# A helical minibinder on a Paenibacillus N-acetyltransferase

The binder covered a patch of this Paenibacillus N-acetyltransferase where strands, loops and helices meet, with hydrophobic side chains in the middle and charged ones around the rim.

Target sequence: MNLNHIEEMPQLIRQATADEIATIVELKLRMFEEAGIKHYLKAEASAEIHATYAEMYRNLLAIHFVLEEEGSIVACAGAFLKSDIPYCFYETDCYGFIGDVYVMPEYRNRGYARRLTEEAISWLQAGGVKTIRLLASPAGRHLYETMGFKPTHEMELKL

Starting binder, 64 residues: VKLTRKRARGFARWILEWLRRFGARVARSARAYINRLRASGLLTEEELRRLRRAVERAEREARR

A model of the two together, with the target as the first chain:
Amino acid sequence: MNLNHIEEMPQLIRQATADEIATIVELKLRMFEEAGIKHYLKAEASAEIHATYAEMYRNLLAIHFVLEEEGSIVACAGAFLKSDIPYCFYETDCYGFIGDVYVMPEYRNRGYARRLTEEAISWLQAGGVKTIRLLASPAGRHLYETMGFKPTHEMELKL
Amino acid sequence: VKLTRKRARGFARWILEWLRRFGARVARSARAYINRLRASGLLTEEELRRLRRAVERAEREARR
Repeated sequence: MNLNHIEEMPQLIRQATADEIATIVELKLRMFEEAGIKHYLKAEASAEIHATYAEMYRNLLAIHFVLEEEGSIVACAGAFLKSDIPYCFYETDCYGFIGDVYVMPEYRNRGYARRLTEEAISWLQAGGVKTIRLLASPAGRHLYETMGFKPTHEMELKL
Repeated sequence: VKLTRKRARGFARWILEWLRRFGARVARSARAYINRLRASGLLTEEELRRLRRAVERAEREARR
């Protein structure tokens, strides 16, 4: 019996292509559903998100990384270049933002979010940012802290 | 935020390193990214030739 010759298909991390934006939007909607906030999205939100990401990809202002396992995308992370009012603490015209970090439930606890986030950071560094921000879920906070992210003093007032 | 020449060059270095790390497995997605860099008009012909040669090398390795 040659069970030692059964090979598992290796994972592949790569950039998403423009043809895959629909898949990214679907993963984003799954993330919202799991957070219990999908009902905040208007019916046309998927098309608006898709158009926004397509424009950002075209201008090289955003990228998503995807993880394939056995030919299927099971996780992603997005990286975005954003502008703000210039501060004395910023050395560039923009900062990096990481979002859309999602791993399908059955693929969690395998280091996929960390690996995808590392690639997002690498892309943002190549884009010349000196600061990267994200919004950490409670479940993701420890991971981001081990990667060197620190909380800030930002506060929110919902009206 | 705008794609500047400096930023485009940073992304060119990034995709070259991406190809070095992952080789043939990422050749198709790297070519797609390089086409967007070319469409930006911010890279020189020499820079674009370097990117093309790197992705072509990865594509040849994929066929072996």

The binder's first helix lay across target Ile63, Phe65, Trp123 and Ala126, with salt bridges to target Asp93 and Glu119. Its second helix ran from target Leu12 past Gln15 to Leu60, which its N-terminal loop also touched. All structures and shifts in binding described here were computed, and none was checked by experiment. Each trial was compared with the template, the best design up to that point.

## The strand edge and the second helix

Trial 1, Arg25→Lys, left predicted affinity about level, and the template kept arginine. Lysine still rested on target Leu12 but gave up a hydrogen bond to the backbone of target Gln11, suggesting that this bond contributed little.

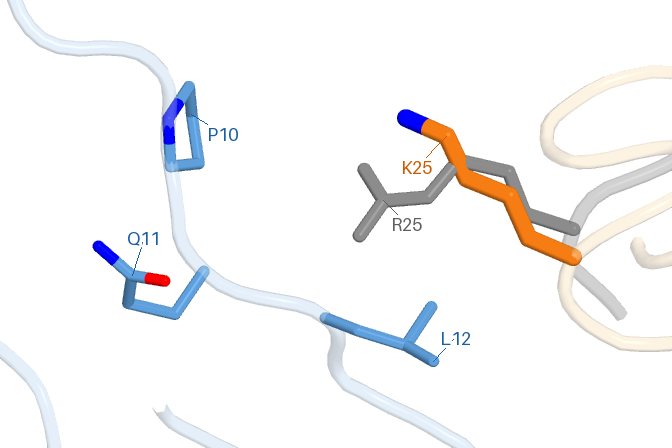
Arg25→Lys beside target Gln11 and Leu12, with the old side chain gray, the new one orange and target residues blue. The close-ups each come from a single predicted structure, whose polar contacts are dashed; only those that persist from model to model count as bonds in the text.

In trial 2, Trp18→Gln + Ala32→Glu, the predicted effect was positive, and both changes entered the template. The first-helix tryptophan had covered target Ile13, Arg14, Phe65 and Glu119, whereas glutamine only grazed Glu119. On the second helix, Glu32 reached where alanine had not, lying against target Thr17 and hydrogen-bonding to the Ala18 backbone. Binder Trp14 also picked up target Gln15. Neither change can be credited separately.

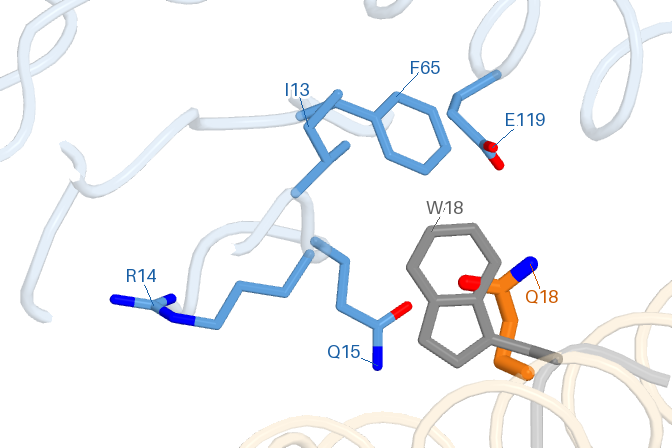
Trp18→Gln near target Ile13, Arg14, Phe65 and Glu119.

Tyr33→Trp, in trial 3, was expected to hurt. The larger ring still met target Leu60 and Ile63, but merely leaned on target Trp123, to which tyrosine had made a hydrogen bond. The site probably suited a ring tipped with a hydroxyl.

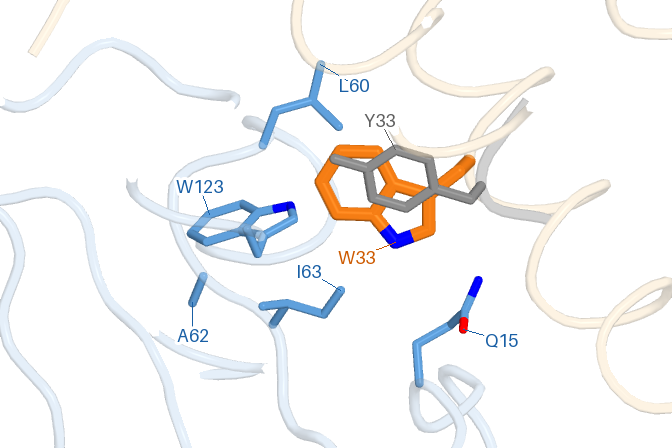
Tyr33→Trp among target Leu60, Ile63 and Trp123.

With Glu32→Tyr + Tyr33→Ile in trial 4, predicted affinity decreased sharply. Tyr32 touched target Ala18 without the glutamate's backbone bond or Thr17 contact. Ile33 lay against target Gln15 and Leu60 but lost Ile63 and the bond to Trp123. Either loss could have been costly, and new hydrogen bonds elsewhere did not compensate.

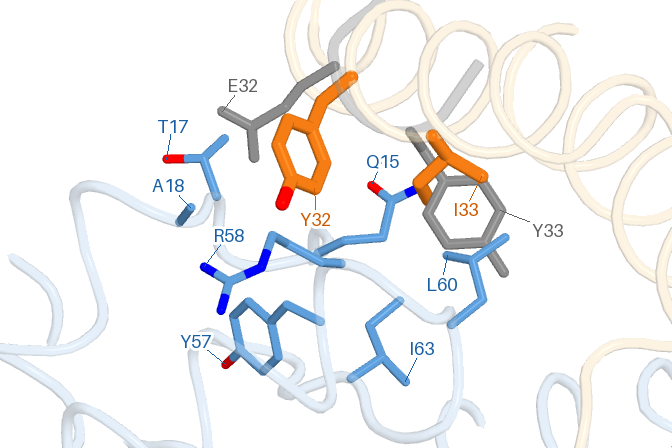
Glu32→Tyr + Tyr33→Ile near target Thr17, Ala18, Leu60 and Ile63.

Trial 5 introduced Ser29→Pro, which increased predicted affinity and was carried forward. Proline kept serine's contact with target Gln15 and added Thr17, while binder Arg25 gained a bond to the target Met9 backbone. Proline often disrupts helices, but here its rigid ring may have favored a useful local shape.

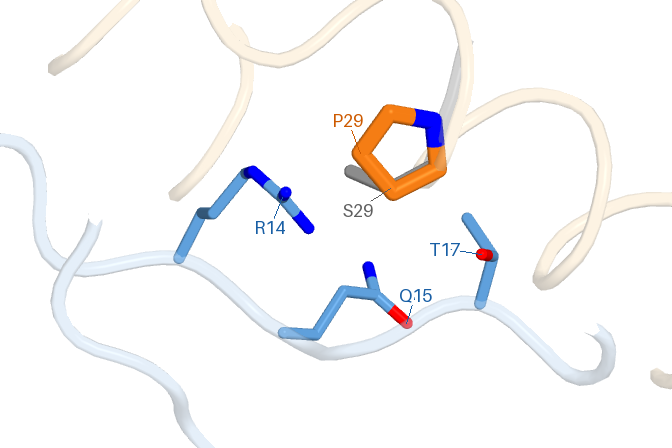
Ser29→Pro beside target Gln15 and Thr17.

## The hydrophobic center and its borders

The predicted effect of trial 6, Trp14→Tyr + Leu37→Glu, was strongly negative. Binder Trp14 had spanned target Gln15, Ile63, Phe65, Trp123 and Ala126. Tyrosine let go of the first two, touching target Ser122 and hydrogen-bonding to Glu119 instead. Glu37 stayed against target Leu60, placing a charge beside a nonpolar side chain. Both changes plausibly weakened hydrophobic packing.

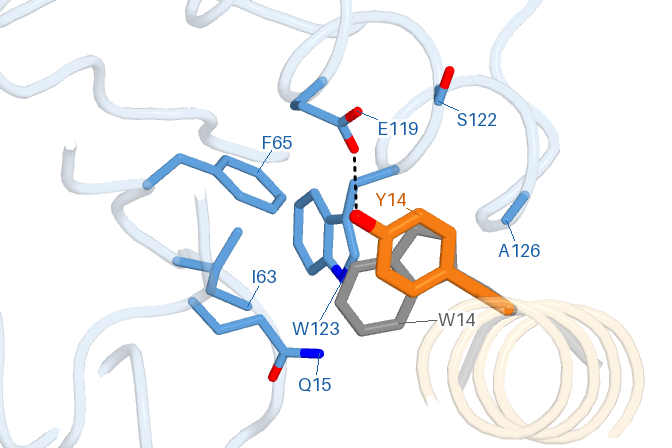
Trp14→Tyr among target Ile63, Phe65, Glu119 and Trp123.

Trial 7, Phe11→Val + Trp14→Arg, was expected to hurt badly. Binder Phe11 had touched target Leu60, Leu81, Trp123, Ala126 and Gly127, of which valine retained only Trp123. The new arginine formed a salt bridge with target Glu119 but abandoned Gln15, Ile63 and Phe65. An ion pair at the rim was apparently poor compensation for two aromatic rings.

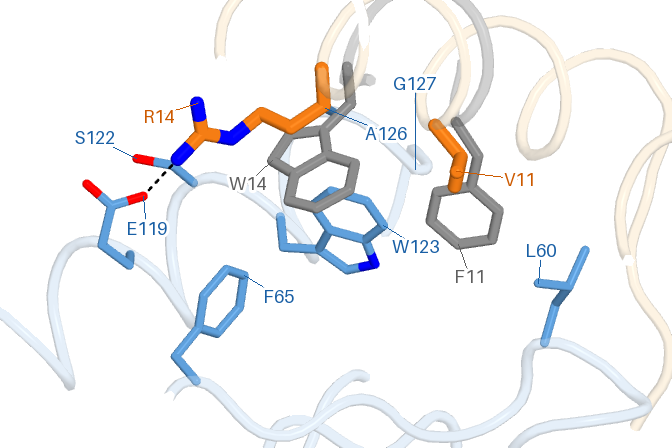
Phe11→Val + Trp14→Arg near target Leu60, Phe65, Glu119 and Trp123.

Gly10→Val in trial 8 brought a large decrease in predicted affinity. This first-helix glycine had only brushed target Ala126. Valine pressed against it, and neighboring binder Phe11 lost target Leu60. A branched side chain may have kept the helix from settling close to the surface.

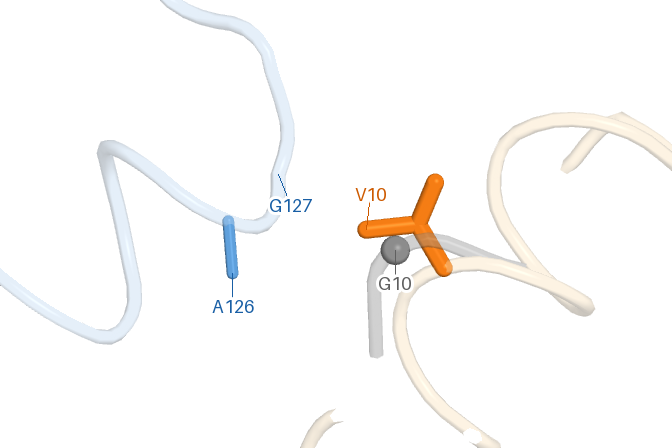
Gly10→Val opposite target Ala126 and Gly127.

For Leu3→Tyr, trial 9, the predicted effect was negative. In the N-terminal loop, tyrosine traded leucine's contact with target Leu60 for packing and a backbone hydrogen bond at target Asn59. Binder Phe11 also left Leu60, so uncovering that leucine probably outweighed the new bond.

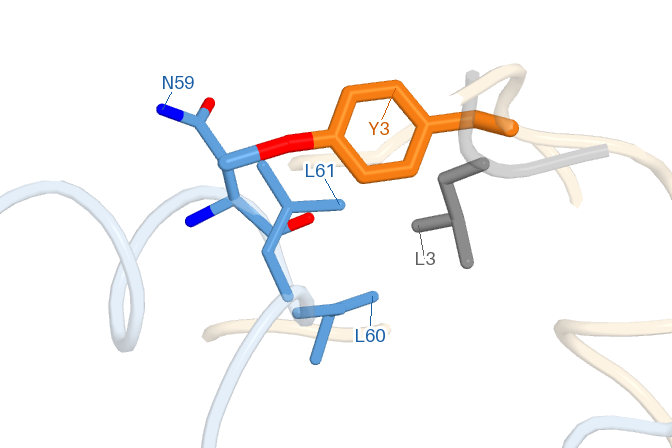
Leu3→Tyr beside target Asn59 and Leu60.

## Along the second helix and the interface rim

Ala39→Asp, trial 10, was predicted to be about neutral and was not kept. Neither side chain on this part of the second helix made lasting contact with the target, which probably explains why the charge was tolerated.

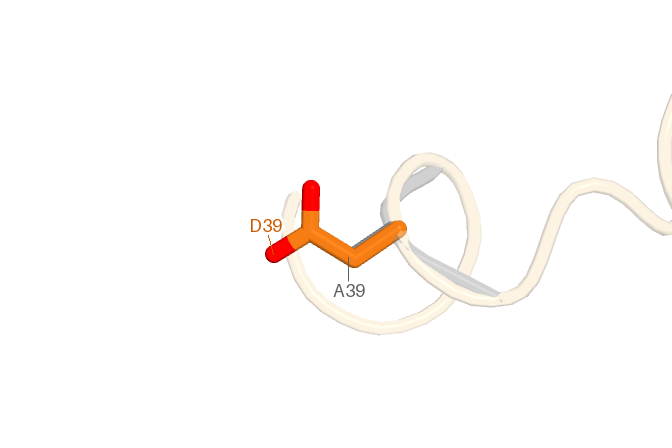
Ala39→Asp, with no target residue near enough to be drawn.

In trial 11, Pro29→Arg + Arg36→Glu, predicted affinity decreased steeply. Arg29 hydrogen-bonded to the target Gln15 backbone but brought its positive charge close to target Arg14. Glu36 kept target Leu60 and lost Tyr57, and binder Glu32 lost its backbone bond to target Ala18. Repulsion may have contributed, though the two changes were not separated.

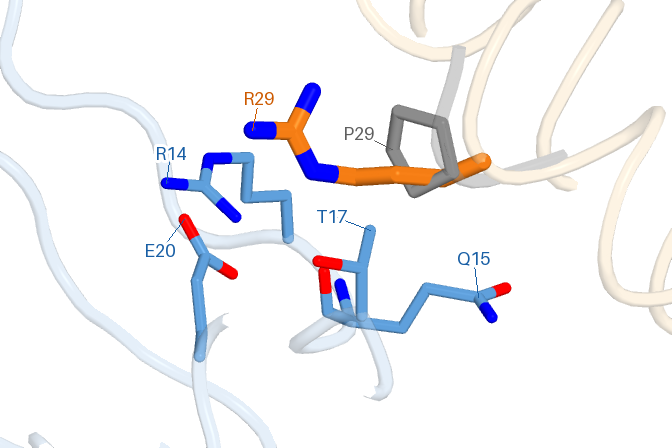
Pro29→Arg near target Arg14, Gln15 and Thr17.

Phe22→Gly, in trial 12, was expected to help and became part of the template. The phenylalanine, late in the first helix, had only skimmed target Ile13. Glycine made no steady contact, and binder Tyr33 lost target Gln15. The contacts did not explain the gain, though glycine might have eased the turn between the helices.

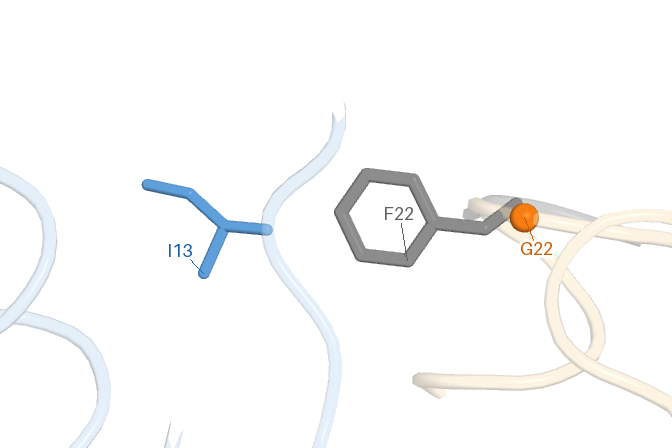
Phe22→Gly near target Ile13.

Trial 13, Arg36→Lys, made no clear difference to predicted affinity, so arginine stayed. Lysine kept target Leu60 and exchanged packing on Tyr57 for a bond to its backbone and contact with target Arg58. Either long, basic side chain seemed adequate.

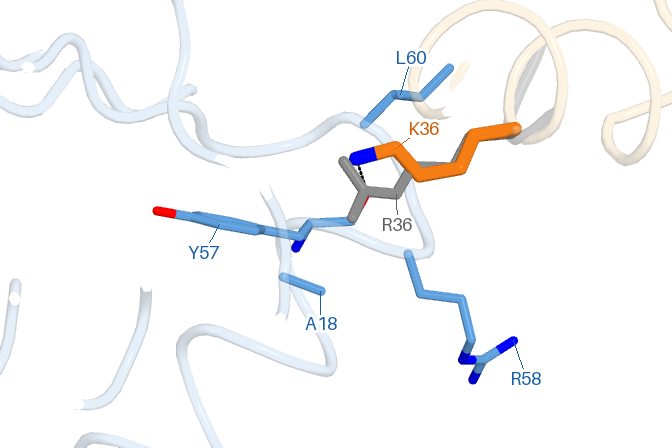
Arg36→Lys near target Tyr57, Arg58 and Leu60.

The predicted effect of Val26→Ala in trial 14 was negative. Valine had lightly touched target Leu12 and Arg14, and alanine held neither. So small a loss is an incomplete explanation, and valine may also have supported the binder's own fold.

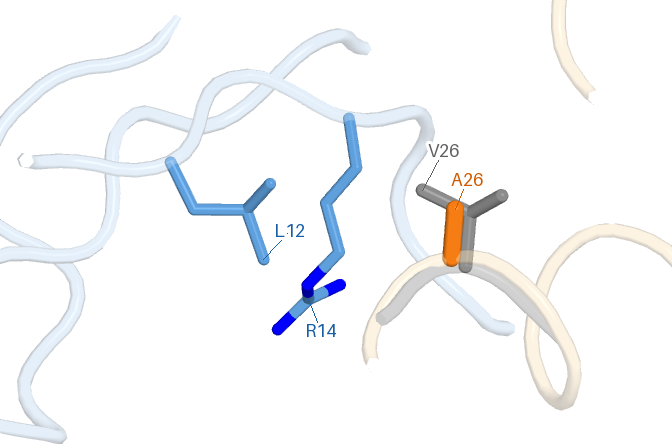
Val26→Ala near target Leu12 and Arg14.

Leu37→Tyr, trial 15, was expected to hurt considerably. Tyrosine still contacted target Leu60, but binder Phe11 lost that residue and binder Tyr33 lost its bond to target Trp123. Binder Trp14 gained a bond to target Ser122, which did not make up for them. The ring seemed to fit this junction less well than leucine, unsettling its neighbors.

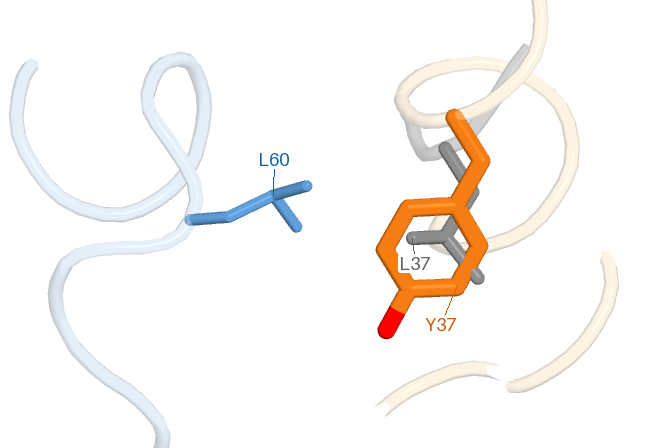
Leu37→Tyr against target Leu60.

## Around target Gln15 and Leu60

With Trp14→Asn in trial 16, the predicted effect was strongly negative. Asparagine hydrogen-bonded to target Ser122 and kept Trp123 and Ala126, but no longer reached Gln15, Ile63 or Phe65. As a lone change, it pointed to the breadth of the indole ring as important, consistent with the tyrosine and arginine variants.

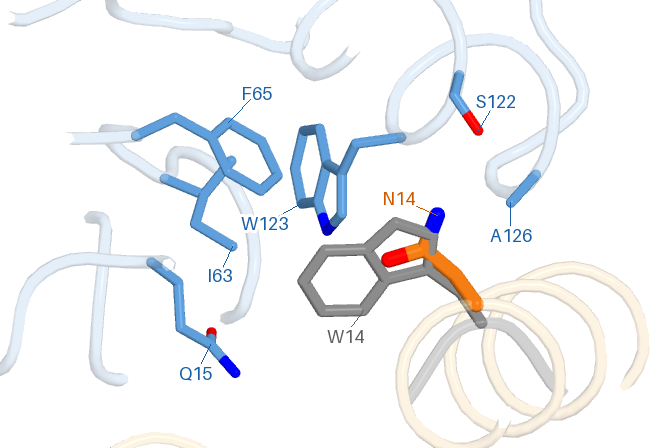
Trp14→Asn among target Ile63, Phe65, Ser122 and Trp123.

Predicted affinity decreased with Pro29→Val in trial 17. Proline in this template touched only target Gln15, while valine added target Arg14 and Thr17. Since broader contact did not help, proline's advantage more likely lay in backbone shape.

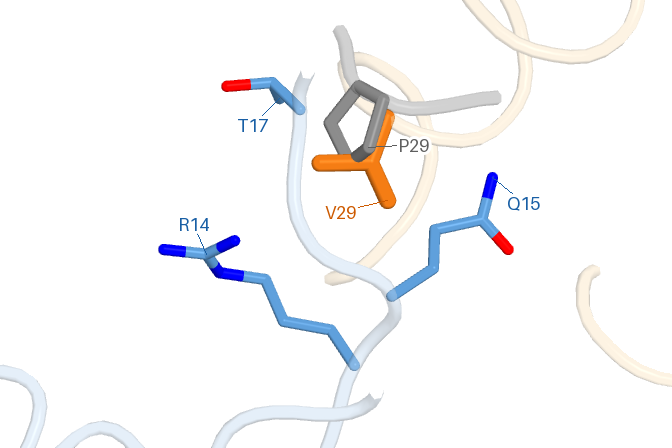
Pro29→Val beside target Arg14, Gln15 and Thr17.

Trial 18, Leu3→Met + Ile15→Arg, was expected to hurt substantially. Methionine preserved the contact with target Leu60, and the first-helix arginine hydrogen-bonded to target Gln15, which isoleucine had only grazed. However, binder Phe11 lost target Leu60, binder Trp14 lost target Gln15, and binder Tyr33 lost target Ile63. The central packing appeared to loosen, through either change or both.

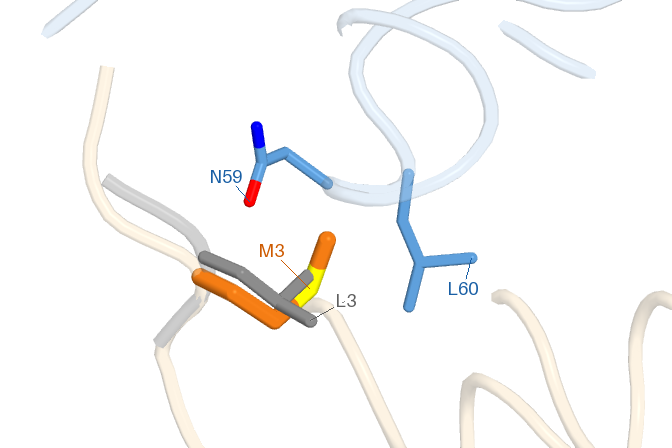
Leu3→Met beside target Asn59 and Leu60.

## The complete interface

The best design was the template from trial 12, carrying Trp18→Gln + Phe22→Gly + Ser29→Pro + Ala32→Glu. Its predicted binding was far better than that of the starting design, and its interface was modelled with confidence.

Final binder: VKLTRKRARGFARWILEQLRRGGARVARPAREYINRLRASGLLTEEELRRLRRAVERAEREARR

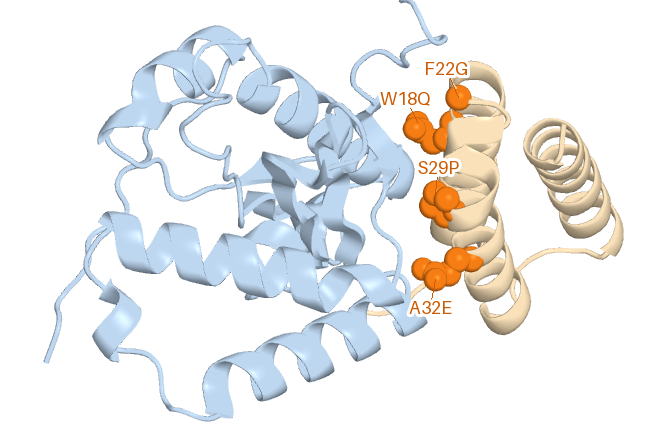
The whole final complex, with the target pale blue, the binder pale orange and side chains differing from the start as orange spheres.

For this target, the predictions favor an aromatic core on the binder: Trp14 across target Ile63, Phe65 and Trp123, Phe11 between target Leu60 and Gly127, and Tyr33 hydrogen-bonded to target Trp123. They favor leucines at binder positions 3 and 37 against target Leu60, and glycine at 10 facing target Ala126.

Toward the rim, they favor binder Gly22, Val26 and Pro29, along with Gln18 and Glu32 as a pair. Arginine and lysine serve about equally at binder positions 25 and 36. Binder Val1 and the salt bridges from binder Arg7 and Arg21 to target Asp93 and Glu119 persisted, but were never varied.

The predictions disfavor added bulk at binder positions 10, 33 and 37, and possibly positive charge near target Arg14. Above all, they argue against giving up central hydrophobic packing for a new hydrogen bond or salt bridge at the edge.